# A Helical Minibinder for 7,8-Dihydroneopterin Aldolase

Target, bacterial 7,8-dihydroneopterin aldolase: MRDQPLDEIQIRDLLLRCVIGINDWERDIKQDVLINVTLYADLSAACASDHITDTIDYFTLCERISAHVEGSEHLLVEAMAEHLAGLCLEDPRVVRCRVSVEKPGALRFAQSVGVAIHRSRD

Starting binder, 79 residues: QSKKEAEQELKKELDDLYKDHRKELKQALKDFIEDMKKAGKGDEKARRTIRQAFQRRVRTLLQQYLRAIYKAFQKFYSQ

Predicted starting complex, target first:
Amino acid sequence: MRDQPLDEIQIRDLLLRCVIGINDWERDIKQDVLINVTLYADLSAACASDHITDTIDYFTLCERISAHVEGSEHLLVEAMAEHLAGLCLEDPRVVRCRVSVEKPGALRFAQSVGVAIHRSRD
Amino acid sequence: QSKKEAEQELKKELDDLYKDHRKELKQALKDFIEDMKKAGKGDEKARRTIRQAFQRRVRTLLQQYLRAIYKAFQKFYSQ
């Protein structure tokens, strides 16, 4: 049990628009950010019961992520990712998370630029 | 071309691409809802096919949008 890998909940390719970046020109335009989240948890109760209360409310989490990002003006994708990781860990059933935030097209000669961070409850 | 003009052009282009993308997504959702209504409750094969077609259309729209965003930035950086 302790040595078994955790189950995963994935929010993939959540595309949102916001103000993001350190350049003056970035402070009054909206850019896309592409967000990927993995929640690591023991989902065995929900898998057995088929009851919504036995799983993490990832629909509400997605809404909270969207609301934060769309209302934010972070300078750094690192700061955005940190805030999103905090949201992921609010449910105590989430053991750890991986949050990535990318800016599509924002770096010349690259498809995107961004960060991925890992945060644990412990 | 001045830096301010390039920045305003980028802003306008990104905003216009977003508006067009939203419009395409709204139409895709509308078509999906209509198709599901026409397929009826008991035809699970048709409903599954309609769902899969909608998912493919949304993925295609996203891919087209991100490519256009990339091109807009490439134009901006080339100035």
């Amino acid at each position: 049990m302790r040595d078994q890998p955790l189950d995963e909940i994935q929010i993939r390719d959540l595309l949102l628009r916001c103000v993001i970046g350190i350049n003056d020109w970035e402070r009054d335009i909206k850019q896309d950010v592409l967000i990927n989240v993995t929640l690591y948890a023991d989902l065995s109760a929900a898998c057995a019961s088929d009851h919504i209360t036995d799983t993490i409310d990832y629909f509400t989490l997605c809404e909270r992520i969207s609301a934060h990002v769309e209302g934010s003006e972070h300078l750094l994708v690192e700061a955005m990712a940190e805030h999103l990781a905090g949201l992921c860990l609010e449910d105590p059933r989430v053991v750890r998370c991986r949050v990535s935030v990318e800016k599509p097209g924002a770096l010349r000669f690259a498809q995107s630029v961004g960060v991925a961070i890992h945060r644990s409850r412990d | 071309q001045s830096k301010k003009e390039a920045e305003q052009e980028l802003k306008k282009e990104l905003d216009d691409l977003y508006k067009d993308h939203r419009k395409e997504l709204k139409q895709a959702l509308k078509d999906f809802i209509e198709d599901m209504k026409k397929a009826g409750k008991g035809d699970e094969k048709a409903r599954r096919t309609i769902r899969q077609a909608f998912q493919r259309r949304v993925r295609t729209l996203l891919q087209q949008y991100l490519r256009a965003i990339y091109k807009a930035f490439q134009k901006f950086y080339s100035q």

Two binder helices share the site. Helix 1 lies against target Trp25, Ile29 and Arg17, the last forming a salt bridge with binder Asp15. Helix 2 crosses the target's strand residues Leu15, Gln31 and Asp32, follows the stretch from Pro104 to Gln111, and also reaches Trp25. All structures and binding effects here are computed, not measured.

Each round mutates the current lead, the best design so far, and mutations carry forward only when they improve on it.

## Around target Trp25 and the Gly105 loop

Round 1 introduces Y70W, and predicted binding is essentially unchanged. Binder Tyr70 rests on target Gln111, whereas tryptophan only grazes Gly105, Ala110 and Gln111. The larger ring appears to find no extra surface to cover, and Tyr70 stays.

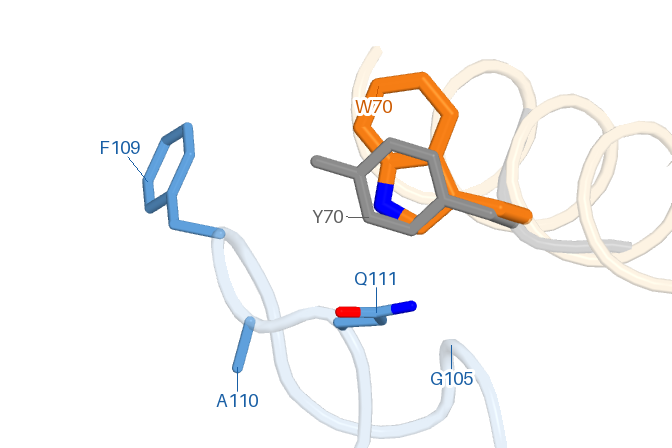
Y70W, with the old side chain in gray, the new one in orange, and target Gly105, Phe109, Ala110 and Gln111 in blue. The close-ups each come from a single predicted structure, whose polar contacts are dashed; only those that persist from model to model count as bonds in the text.

In round 2, F73R is disfavored by the calculation. Binder Phe73 nestles among target Trp25, Gln31, Gly105 and Ala106. Arginine adds hydrogen bonds to Gln31 and the Gly105 backbone, but leaves Trp25 and brings its positive charge near target Lys103. Lost aromatic packing and charge repulsion probably outweigh the new bonds.

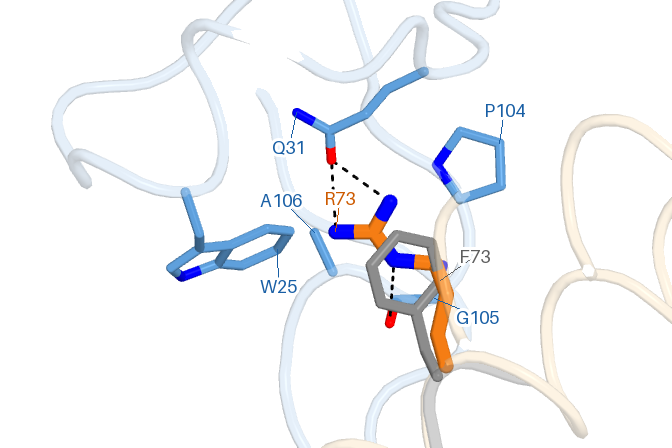
F73R among target Trp25, Gln31, Gly105 and Ala106.

Round 3 combines E7D/L14Y/I69M, and predicted binding is much weaker. In the current lead, Glu7 lies against target Trp25, while Leu14 and Ile69 touch the target only lightly. The variant cannot be placed reliably, so no new contacts reveal which mutation is responsible.

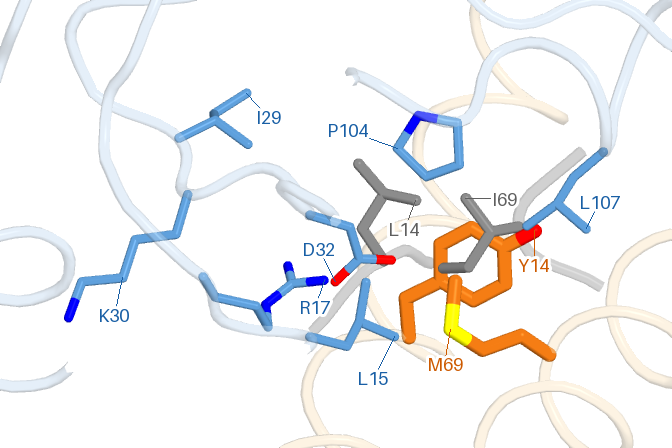
L14Y and I69M with target Arg17, Ile29, Lys30, Asp32 and Pro104.

With E7R/F73L/F76G in round 4, predicted binding is weaker. Binder Arg7 gains a salt bridge to target Asp28 and a hydrogen bond to the Asp24 backbone. However, binder Leu73 no longer reaches target Gln31 or Ala106, and Gly76 gives up the packing against target Trp25. Removing two rings seems to cost more than the polar contacts return, and glycine may also loosen the helix.

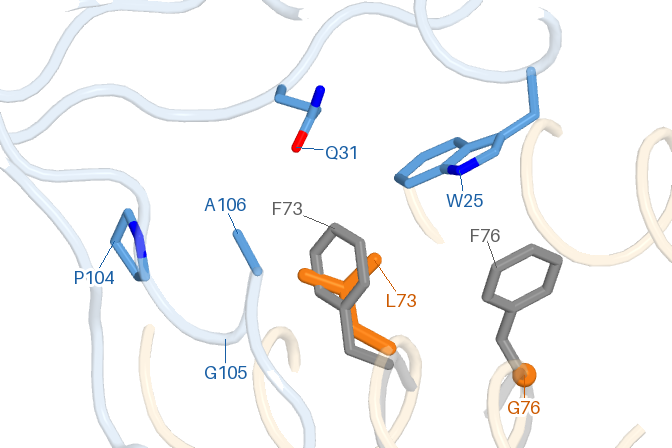
F73L and F76G beside target Trp25, Gln31, Gly105 and Ala106.

## Target Pro104 and the neighboring strands

The calculation disfavors L66R in round 5. Binder Leu66 sits against target Pro104, while arginine merely brushes target Leu34 and Glu102. The nonpolar proline ring is probably better served by a compact hydrocarbon than by a long, charged side chain.

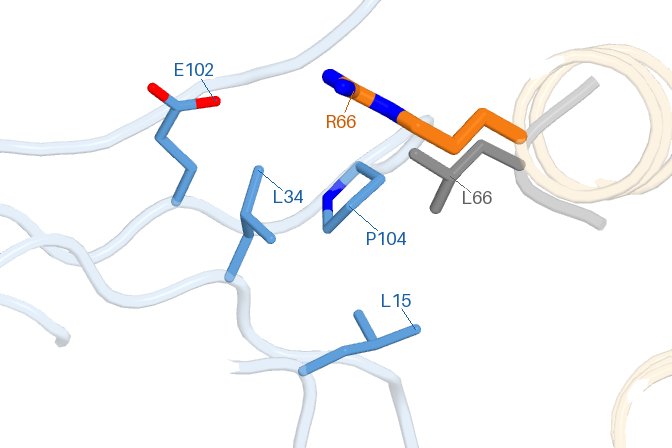
L66R near target Leu15, Leu34, Glu102 and Pro104.

Round 6 makes Y65H, and predicted binding is stronger, so this variant becomes the current lead. Binder Tyr65 contacts target Leu15 and Asp32 and donates a hydrogen bond to the latter. Histidine keeps only the hydrogen bond. A smaller ring may fit more comfortably, but the contacts alone do not explain the gain.

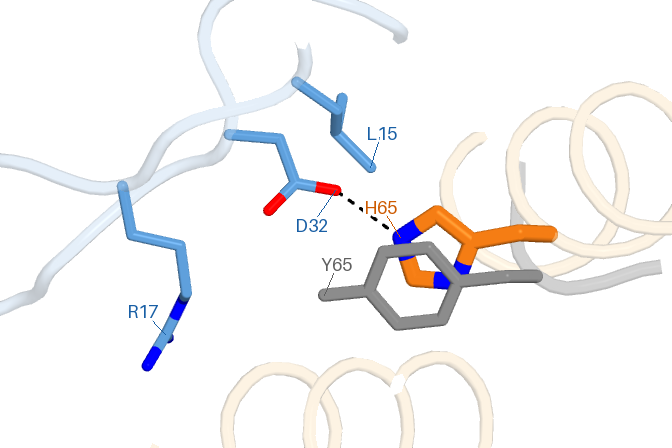
Y65H with target Leu15, Arg17 and Asp32.

K11L/L66S/Y77F, in round 7, is strongly disfavored by the calculation, and no dependable bound arrangement emerges. The mutations remove the groups with which binder Lys11 and Tyr77 hydrogen bond to the backbones of target Asp28 and Ala106, respectively, and shrink the side chain covering target Pro104. Their effects cannot be separated.

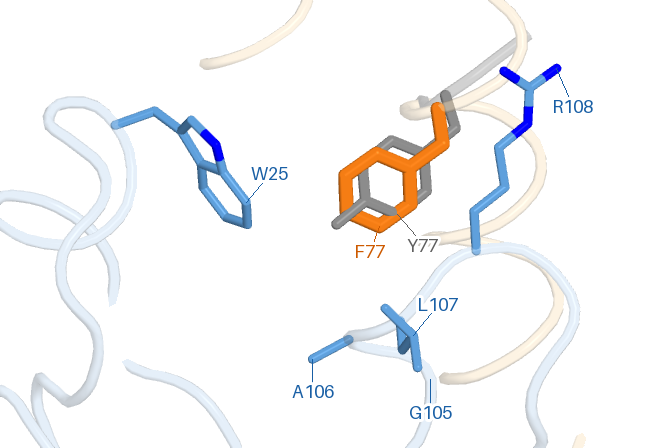
Y77F, overlaid on the current lead's pose, near target Ala106, Leu107 and Arg108.

## Along helix 2 of the binder

Round 8 tests Y77E, which weakens predicted binding. Binder Tyr77 lies across target Ala106 and Arg108 and hydrogen bonds to the Ala106 backbone. Glutamate scarcely reaches Arg108 and forms no salt bridge, suggesting that a nearby opposite charge is a poor substitute for packing.

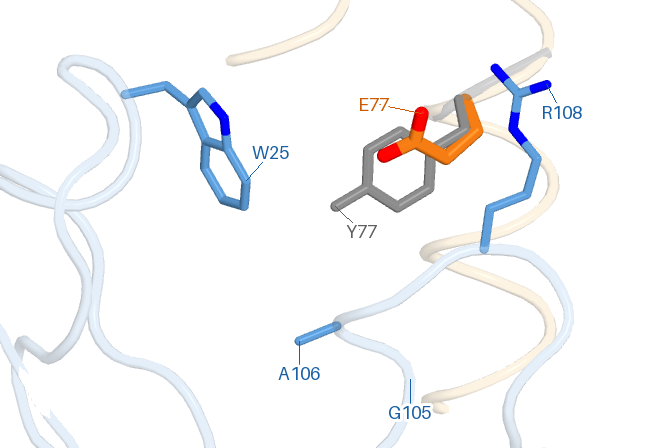
Y77E beside target Trp25, Ala106 and Arg108.

For Y70R in round 9, the calculation shows no clear preference. Binder Tyr70, which now leans on target Ala110, gives way to an arginine that contacts and hydrogen bonds to target Gln111. Meanwhile, binder Phe73 loses its packing with target Ala106. Position 70 appears tolerant, and the current lead keeps its tyrosine.

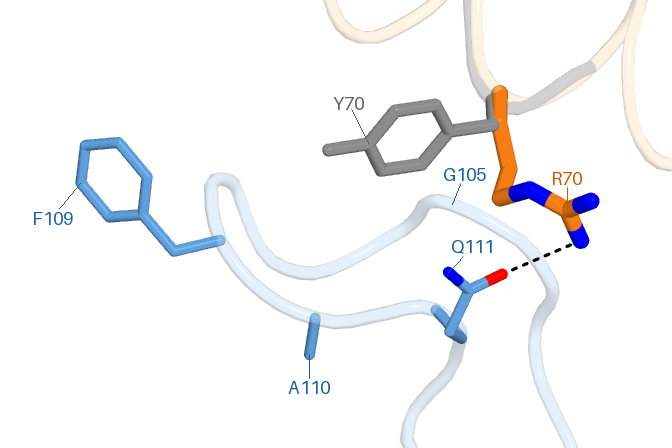
Y70R with target Phe109, Ala110 and Gln111.

Round 10 brings L62K/L66Q/Q74A, and predicted binding is far weaker. Beforehand, binder Leu62 meets target Asp13, Leu66 covers target Pro104, and Gln74 skims the target loop. The variant has no trustworthy placement. Losing nonpolar packing at position 66 would fit round 5, although the other mutations may contribute.

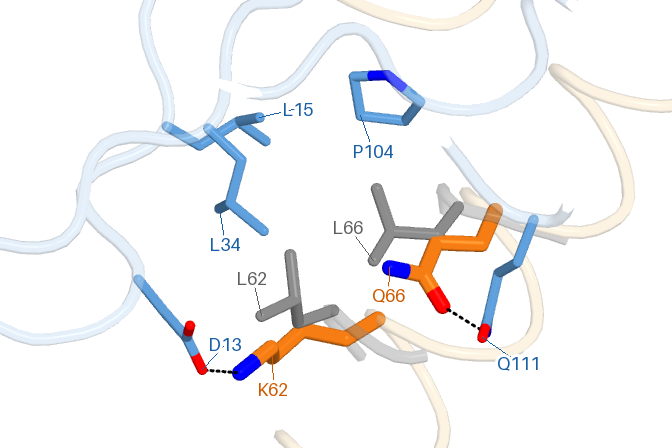
L62K and L66Q near target Asp13, Leu15 and Pro104.

In round 11, L14Q/Y77Q is heavily disfavored by the calculation. Binder Gln77 keeps the hydrogen bond to target Ala106 and the contact with Arg108, but loses the packing against Ala106. Binder Gln14, like the leucine before it, hardly meets the target. These modest differences do not account for so large a drop.

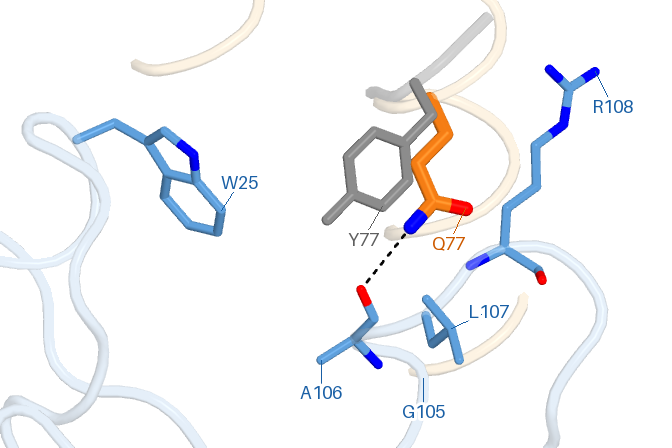
Y77Q alongside target Ala106, Leu107 and Arg108.

H65M leaves predicted binding about the same in round 12, so the binder retains His65. Methionine trades the hydrogen bond to target Asp32 for contact with target Leu15, while binder Ile69 settles against Asp32. The bond thus seems replaceable, and what histidine and methionine usefully share may be less bulk than tyrosine.

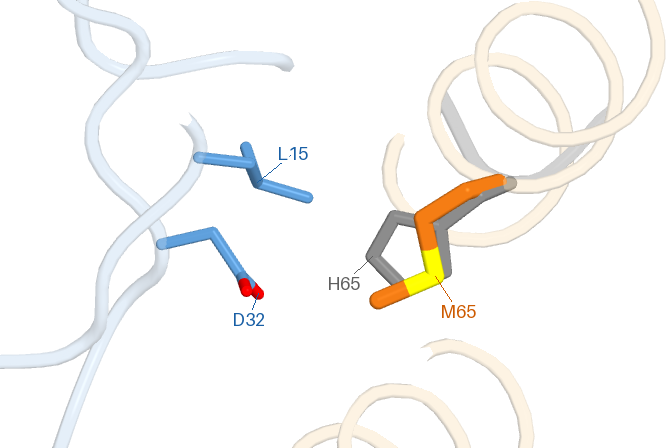
H65M with target Leu15 and Asp32.

## The surface around target Arg17 and Asp32

Round 13 introduces L14K, and predicted binding is much weaker. Binder Leu14 makes only glancing contact with target Arg17, Ile29 and Lys30, yet lysine here leaves no reliably modelled complex. Positive charge may be unwelcome beside Arg17 and Lys30. Given rounds 3 and 11, a broader possibility is that leucine's size and nonpolar character help seat the two helices.

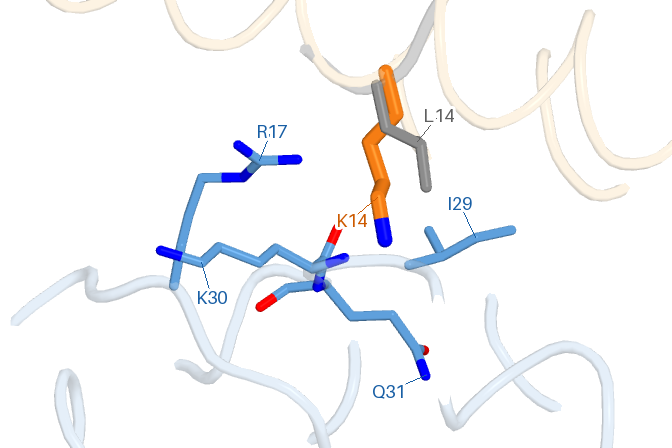
L14K, overlaid on the current lead's pose, near target Arg17, Ile29 and Lys30.

The calculation strongly disfavors L14F/Y18F/F76I in round 14. In the current lead, Tyr18 rests on target Arg17 and Phe76 on target Trp25, but the variant's position is too uncertain to assign contacts. Replacing binder Leu14 is again a suspect, as is losing the ring at position 76.

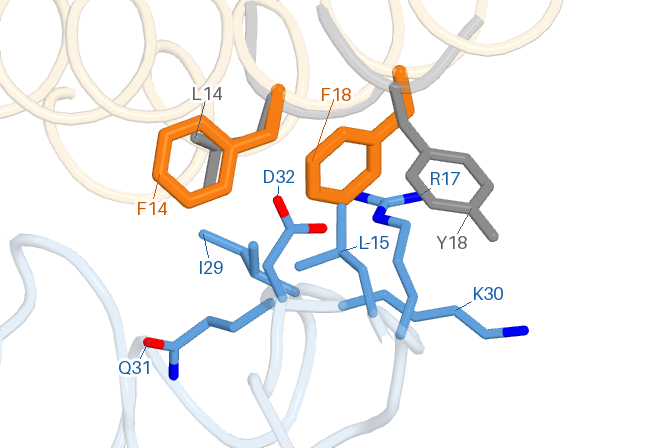
L14F and Y18F, overlaid on the current lead's pose, with target Leu15, Arg17, Ile29 and Lys30.

Round 15 pairs I69E/F73Y, and predicted binding is weaker. Binder Ile69 contacts target Pro104, whereas glutamate lies against target Asp32, bringing two negative charges together. Binder Tyr73 gains a hydrogen bond to target Gln31 but loses contact with Trp25. Repulsion is a plausible cause, though neither mutation is tested alone.

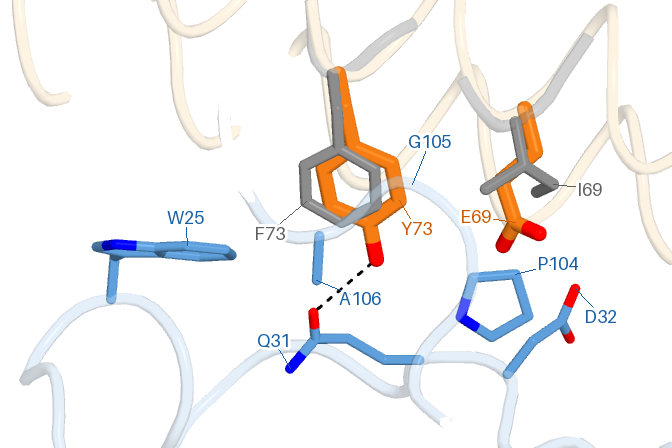
I69E and F73Y among target Trp25, Gln31, Asp32 and Pro104.

In round 16, Y18F/H21Y/I69L is favored by the calculation, and all three mutations enter the current lead. Binder Phe18 extends its position's reach from target Arg17 to Leu15 and Leu16. Binder Tyr21 rests on target Leu15, which histidine only grazes, and binder Leu69 adds target Asp32 while keeping Pro104. Broader coverage of the strands probably explains the gain, which belongs to the set as a whole.

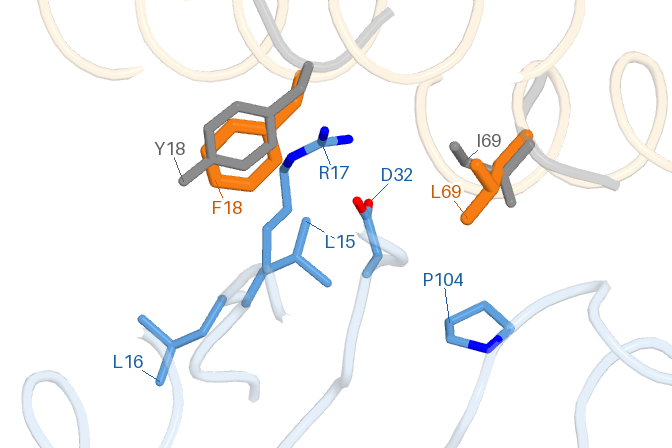
Y18F and I69L with target Leu15, Leu16, Arg17, Asp32 and Pro104.

With L10F/R22D/L69F in round 17, predicted binding is far weaker. Binder Phe10 meets target Trp25 as leucine does, and binder Phe69 adds target Gln31 to its neighbors. Binder Arg22, however, hydrogen bonds to the target Leu15 backbone, while aspartate makes no lasting contact. That loss, or crowding by the larger rings, may be responsible.

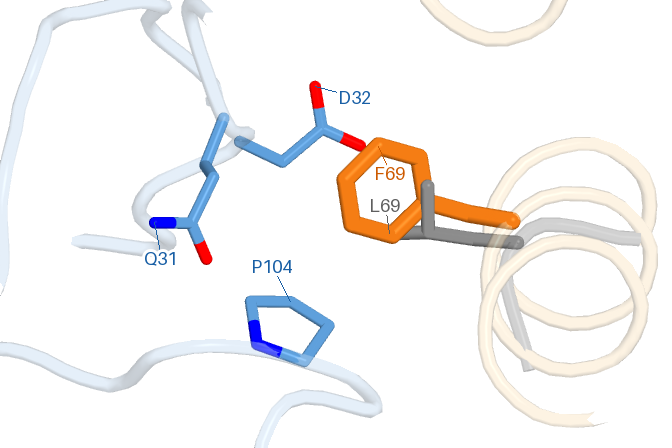
L69F beside target Gln31, Asp32 and Pro104.

## The target loop at Ala106 and Arg108

Round 18 tries Y77L, with little change in predicted binding, and the current lead stands. Leucine gives up the hydrogen bond and packing with target Ala106 but stays against Arg108, while binder Gln74 gains a hydrogen bond to the target Phe109 backbone. The tyrosine hydroxyl appears dispensable when a nonpolar side chain fills the position.

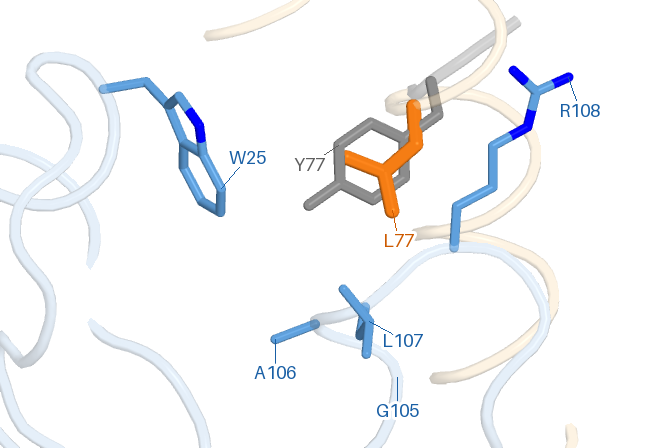
Y77L near target Ala106, Leu107 and Arg108.

In round 19, F73Y/Y77F gives stronger predicted binding and is carried forward. Binder Tyr73 hydrogen bonds to target Gln31 and, unlike in round 15, keeps Trp25 along with Gly105 and Ala106. Binder Phe77 loses the backbone hydrogen bond but covers target Leu107 as well as Ala106 and Arg108. Both mutations also occur in disfavored combinations, which shows why a group's result cannot be assigned to each member.

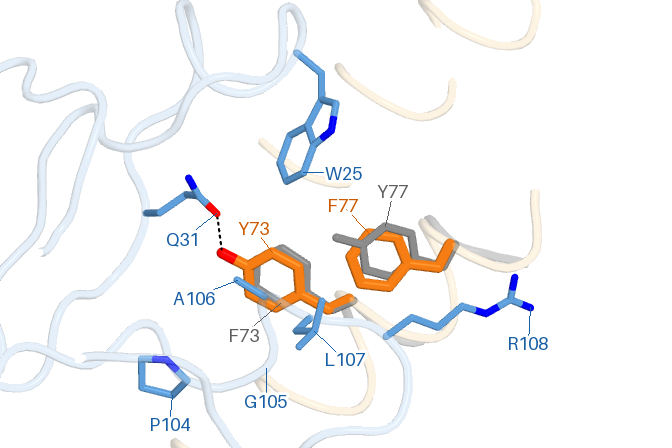
F73Y and Y77F with target Trp25, Gln31, Ala106, Leu107 and Arg108.

## The whole interface

The best design overall comes from round 19 and carries Y18F/H21Y/Y65H/I69L/F73Y/Y77F. Its predicted binding is much stronger than that of the starting binder, and its interface is modelled with confidence.

Final sequence: QSKKEAEQELKKELDDLFKDYRKELKQALKDFIEDMKKAGKGDEKARRTIRQAFQRRVRTLLQQHLRALYKAYQKFFSQ

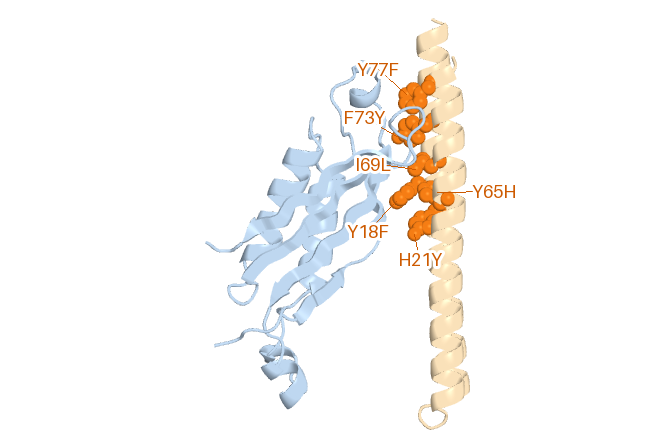
The final complex, with the target in pale blue, the binder in pale orange, and side chains that differ from the start as orange spheres.

On binder helix 1, the predictions favor aromatic residues at 18 and 21 over the target strand from Leu15 to Arg17. Binder Asp15 and Arg22 form salt bridges with target Arg17 and Glu70, respectively, and binder Lys11 rests on target Ile29. Target Trp25 is surrounded from both helices, by binder Glu7, Leu10, Tyr73 and Phe76.

On helix 2, they favor histidine or methionine at 65 and leucines at 66 and 69 against target Pro104. Position 73 suits an aromatic ring that reaches target Trp25, and position 77 a side chain with ample nonpolar surface against target Arg108, with Tyr73 and Phe77 the best pair tried. Position 70 accepts varied side chains.

The predictions argue against lysine at 14, arginine at 66 or 73, and glutamate at 77. Acidic residues at 22 or 69 and loss of the ring at 76 also look risky, though only from combined mutations. Binder Leu14 is best left alone: despite its slight contact with the target, every variant that replaces it has much weaker predicted binding.